The surface our binder covers has two parts: a helix that mixes positive charges with aromatic and greasy side chains, and neighbouring strands where a tryptophan lies among charged residues. It belongs to an acylphosphatase from Candidatus Beckwithbacteria, and the binder is a nanobody. Every structure and binding effect we discuss is inferred by computation, not observed in an experiment.

Here is the target: MKIIVSGRIQGVGFRYWLKGKFMELGIDGKVWNNDDGTVGVEFSAGSDPSKKLLGMLKQGPPLARVDKVTILKE

And here is the starting nanobody: QVQLQESGGGLVQAGGSLRLSCAVSGSISSFQFMDWYRQAPGKQRELVASLSSTGGTNYADSVKGRFTITRDNAKNTVYLQMNSLKPEDTAVYYCHADDADYRPGQRPDEYWGQGTQVTVSS

We number each chain sequentially, without an antibody scheme. Each trial edits the baseline, the best design so far.

At the start, CDR1, CDR2 and part of the framework meet the target's helix at R15, Y16, K19, G20 and M23. CDR3 reaches the target's strands at K30, W32 and E42.

We begin with F33L+T57I+Y102F, one edit in each CDR, and predicted binding is much weaker. In the baseline, binder F33 rests against target R15, Y16 and K19, the backbone of binder T57 hydrogen-bonds to that same Y16, and binder Y102 only grazes the surface. The variant has no reliable pose. Losing the ring at 33 is a plausible cause, but we cannot separate the edits.

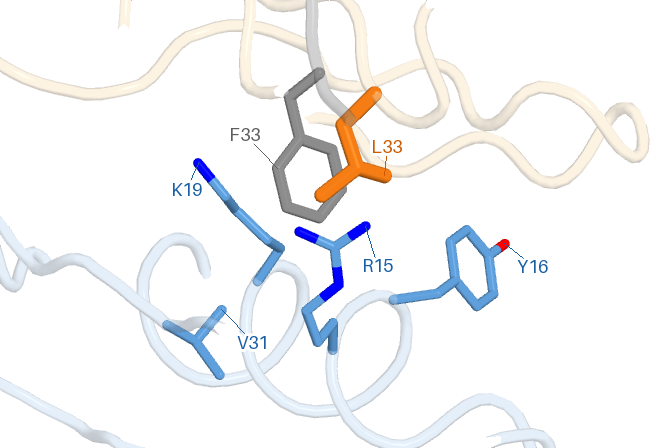
F33L beside target R15, Y16 and K19, with the old side chain gray, the new one orange and target residues blue. Dashes in these pictures mark polar contacts in a single prediction; only those that persist from model to model count as bonds in the text.

Next comes N58H+Q106E, and predicted affinity decreases sharply. N58, in CDR2, hydrogen-bonds to the backbone of target Y16 and lies against Y16, G20 and M23, while Q106, in CDR3, merely brushes target W32. With no dependable structure, we can only suspect that histidine fits the helix poorly or that the added charge is unwelcome.

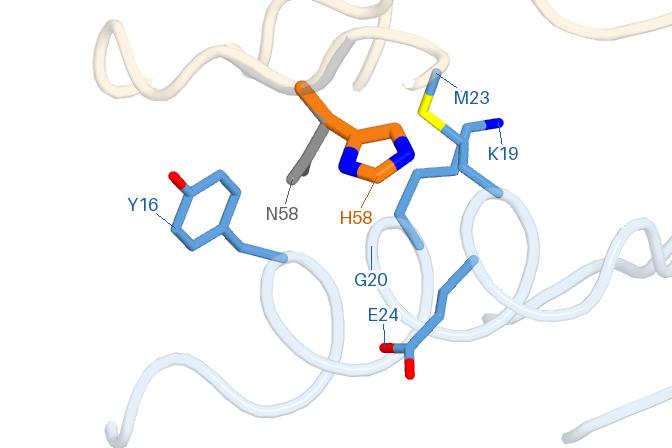
N58H, overlaid on the baseline pose, near target Y16, G20 and M23.

Q32Y+H96E+R107Y is far inferior by the score. Q32, in CDR1, normally hydrogen-bonds to target R15 and the V31 backbone. In CDR3, H96 hardly touches the target, but R107 leans on target W32 and forms a salt bridge with E42. Tyrosine cannot supply that positive charge, which may contribute, although the variant's placement is uncertain.

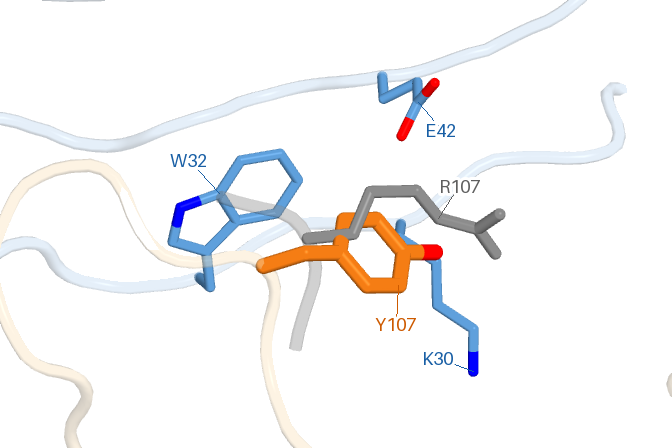
R107Y with target K30, W32 and E42.

With D98K+Y102N+G105Q, all in CDR3, the predicted effect is strongly negative. Binder Y102 and G105 are marginal contacts, whereas D98 pairs with target K30. No trustworthy pose emerges, but a lysine facing another lysine would be expected to turn attraction into repulsion.

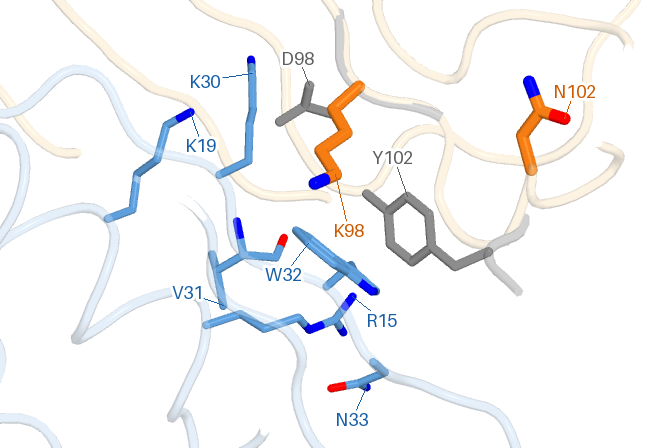
D98K+Y102N, overlaid on the baseline pose, near target K19, K30, W32 and N33.

Now take P104I, also in CDR3: predicted affinity is essentially unchanged. The proline skims target D35, and the isoleucine settles against target N34 and D36. A greasy side chain probably gains little from such polar neighbours. The starting design remains the baseline.

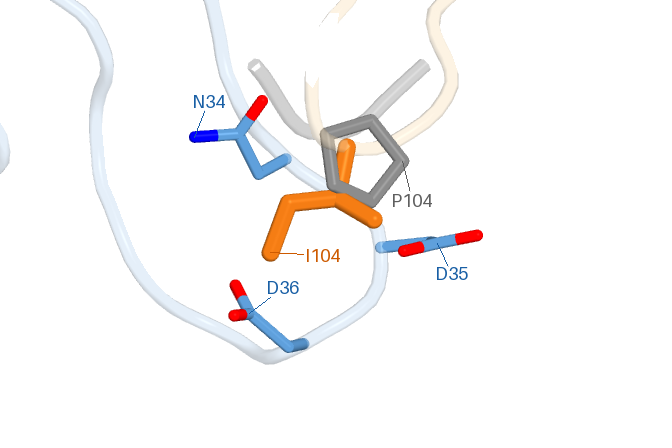
P104I beside target N34, D35 and D36.

N58Y+D98T gives a much poorer predicted binder. A bulky ring replaces the small amide facing the target's helix, and threonine removes the charge that pairs with target K30. Either could be responsible, and the modelled complex is too uncertain to tell us more.

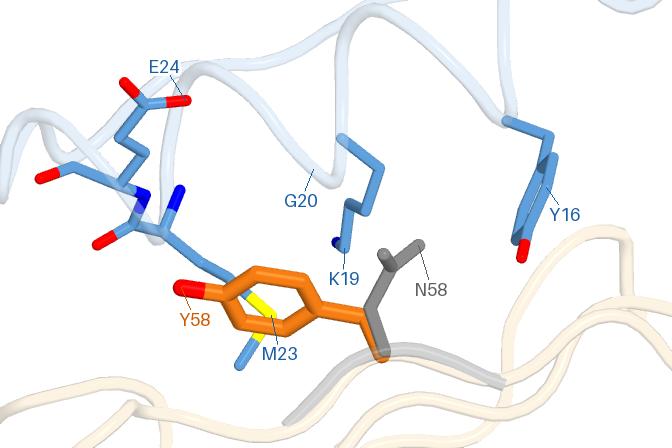
N58Y, overlaid on the baseline pose, near target Y16, G20 and M23.

For D98W+R107N, predicted binding is far weaker. These CDR3 edits take away the partners of target K30 and E42, and no convincing pose remains. We can infer that charge pairing helps locate the loop on the strands, though the tryptophan's bulk may matter too.

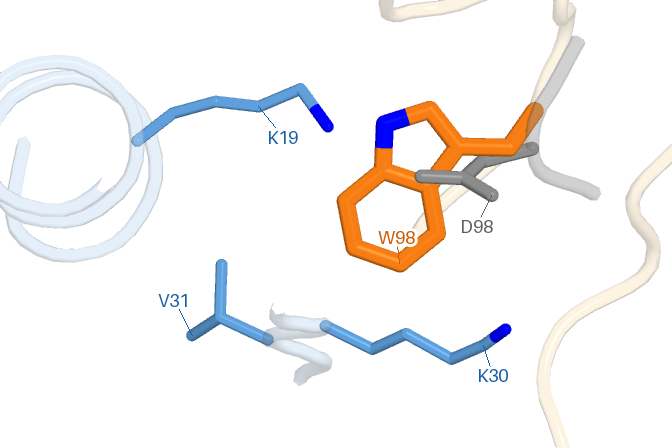
D98W with target K19, K30 and V31.

Then we have N58L, and predicted affinity increases. Leucine gives up the hydrogen bond to the backbone of target Y16, but keeps the packing against Y16, G20 and M23 and adds K19, which binder S50 stops contacting. Glycine has no side chain, so target G20 probably leaves a shallow, largely nonpolar hollow that suits leucine. N58L joins the baseline.

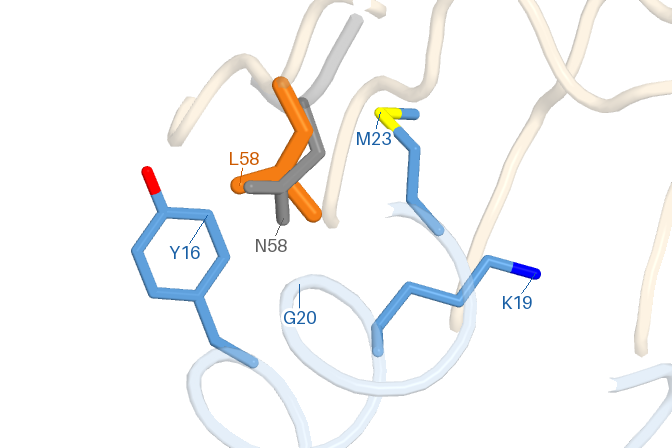
N58L among target Y16, K19, G20 and M23.

Back in CDR3, P104V+G105E+R107Y has a large negative predicted effect. In the current baseline, P104 touches target D35, the G105 backbone hydrogen-bonds to target N34, and R107 lies along target K30 and W32 while pairing with E42. The variant cannot be placed reliably. Losing that salt bridge is again a suspect, but replacing proline and glycine could also reshape the loop.

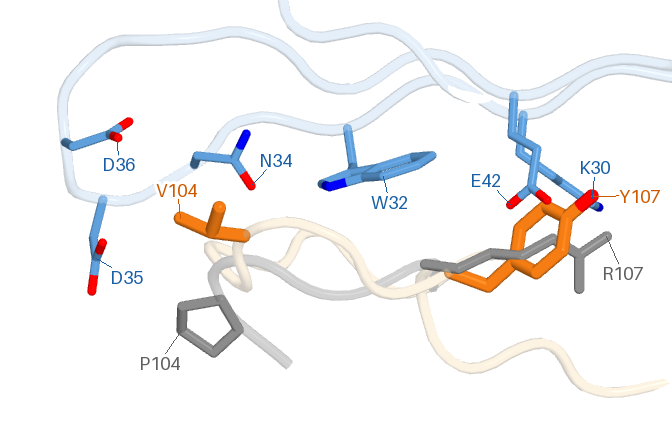
P104V+R107Y with target W32, N34, D35 and E42.

D98E+Y102K is superior by the score. Glutamate is one carbon longer than aspartate, and where binder D98 pairs only with target K30, E98 forms salt bridges with both K19 and K30 and also packs against K30. Binder position 102 has no steady contact before or after, so the longer reach is the likelier explanation, though it is not tested alone. Both edits go forward.

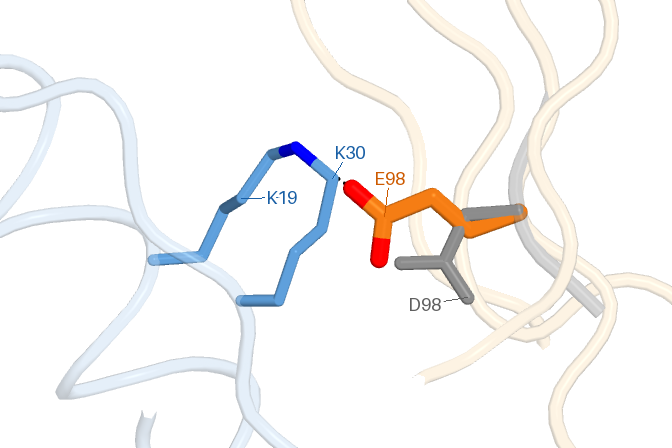
D98E with target K19 and K30.

With F33Y+S52T+Q106V, predicted affinity decreases steeply. Binder S52, in CDR2, and Q106 make only glancing contacts, while F33 sits against target R15, Y16 and K19. Perhaps that site has no room for a hydroxyl, but without a credible new pose, the contacts do not explain so large a loss.

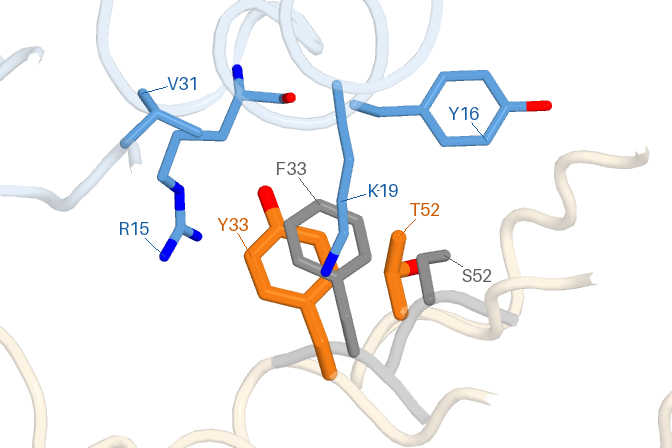
F33Y+S52T beside target R15, Y16 and K19.

G105F+P108F makes a poorer predicted binder. Both CDR3 rings find contacts. F105, replacing a barely engaged glycine, reaches target I4 and hydrogen-bonds through its backbone to N34, and F108 adds target K30 to the proline's contact with W32. Meanwhile, binder E98 loses its packing against target K30, and binder R107 against target W32. The added bulk seems to displace useful neighbours.

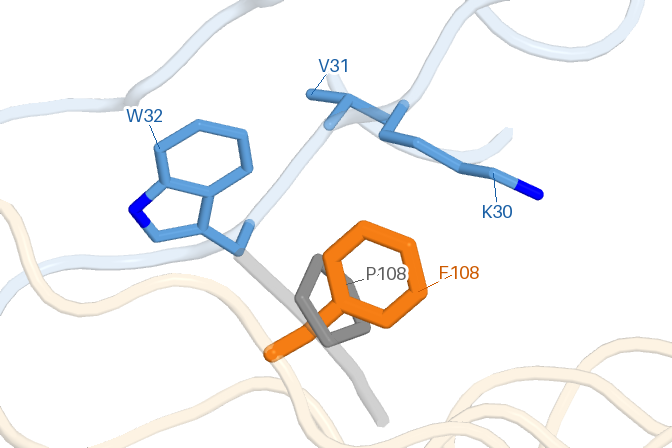
P108F near target K30, V31 and W32.

For S52F+P104S+Q106S, predicted binding is stronger. Where the serine at binder position 52 scarcely reaches target Y16, phenylalanine lies against both R15 and Y16, and arginine and tyrosine are natural partners for an aromatic ring. In CDR3, S104 has no lasting contact, while S106 gains a backbone hydrogen bond to target W32. Either gain could matter, and all three edits enter the baseline.

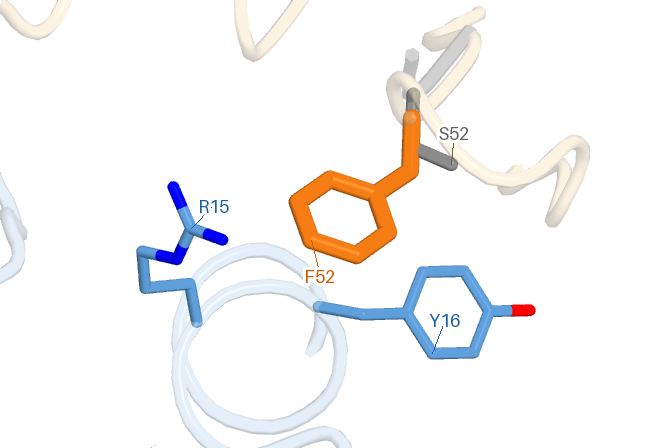
S52F with target R15 and Y16.

L58Q+E98Q+K102S is inferior by the score. Binder Q58 hydrogen-bonds to the backbone of target Y16 but loses leucine's contacts with K19 and G20. Binder Q98 exchanges its salt bridges for a hydrogen bond to the target's V31 backbone, and position 102 trades packing against target N33 for a hydrogen bond to N34. Apparently these bonds, even with some new packing elsewhere, do not repay the lost nonpolar fit and charge pairing.

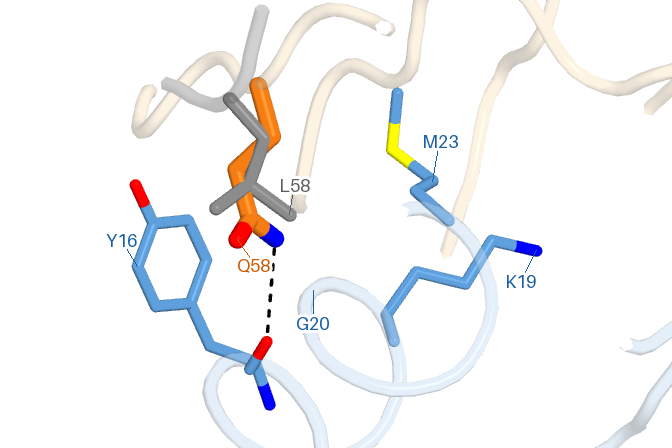
L58Q among target Y16, K19, G20 and M23.

Consider Q32E+G56E, whose predicted effect is strongly negative. Binder E32 gains a salt bridge with target R15, and E56, in CDR2, packs against target Y16, which the glycine only brushes. However, the hydrogen bond from binder Q32 to the target's V31 backbone disappears, as does the bridge from binder E98 to target K19. Glutamate cannot donate a hydrogen bond as glutamine does, which may be part of the cost.

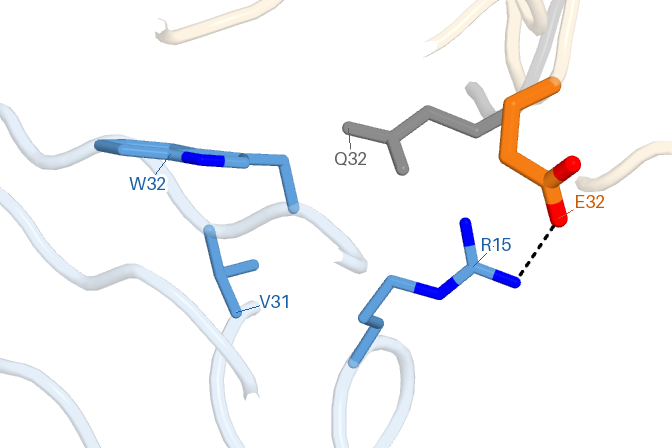
Q32E beside target R15, V31 and W32.

With G56L+L58Y+S106E, we get a much poorer predicted binder. Binder L56 gains packing against target Y16. Binder Y58 keeps most of leucine's helix contacts and hydrogen-bonds to target E24, but loses K19. In CDR3, E106 lacks the serine's backbone hydrogen bond to target W32. That loss, or an oversized ring at 58, may outweigh the gains.

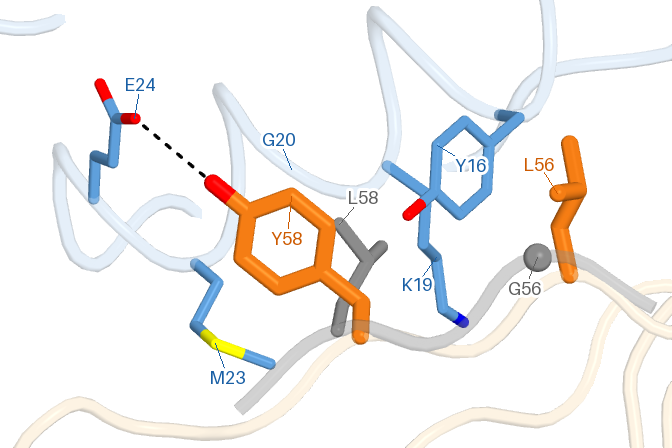
G56L+L58Y near target Y16, K19, M23 and E24.

The best design therefore carries S52F+N58L+D98E+Y102K+P104S+Q106S. It is a far better predicted binder than the start, with a confidently modelled interface.

Here is its sequence: QVQLQESGGGLVQAGGSLRLSCAVSGSISSFQFMDWYRQAPGKQRELVASLFSTGGTLYADSVKGRFTITRDNAKNTVYLQMNSLKPEDTAVYYCHAEDADKRSGSRPDEYWGQGTQVTVSS

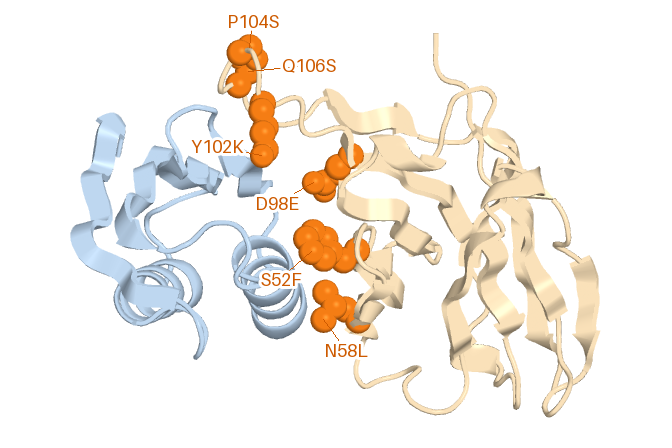
The whole final complex, with the target pale blue, the binder pale orange and side chains that differ from the start as orange spheres.

So what does this target want? On its helix, the predictions favor nonpolar packing: leucine at binder position 58, the only gain traced to a single edit, with phenylalanines at 33 and 52. They favor acids facing target K19 and K30, supplied by binder D35, E110 and especially E98, which reaches both. They also favor keeping binder Q32 for its hydrogen bonds, R107 opposite target E42, and binder P108 and the S106 backbone against target W32.

The cautions come from combined edits, so we hold them more loosely. Avoid removing the charges at binder positions 98 and 107, replacing Q32 or F33, putting polar or aromatic side chains at 58, or crowding 105 and 108. In these predictions, a new contact is worth having only if it repays the ones it displaces.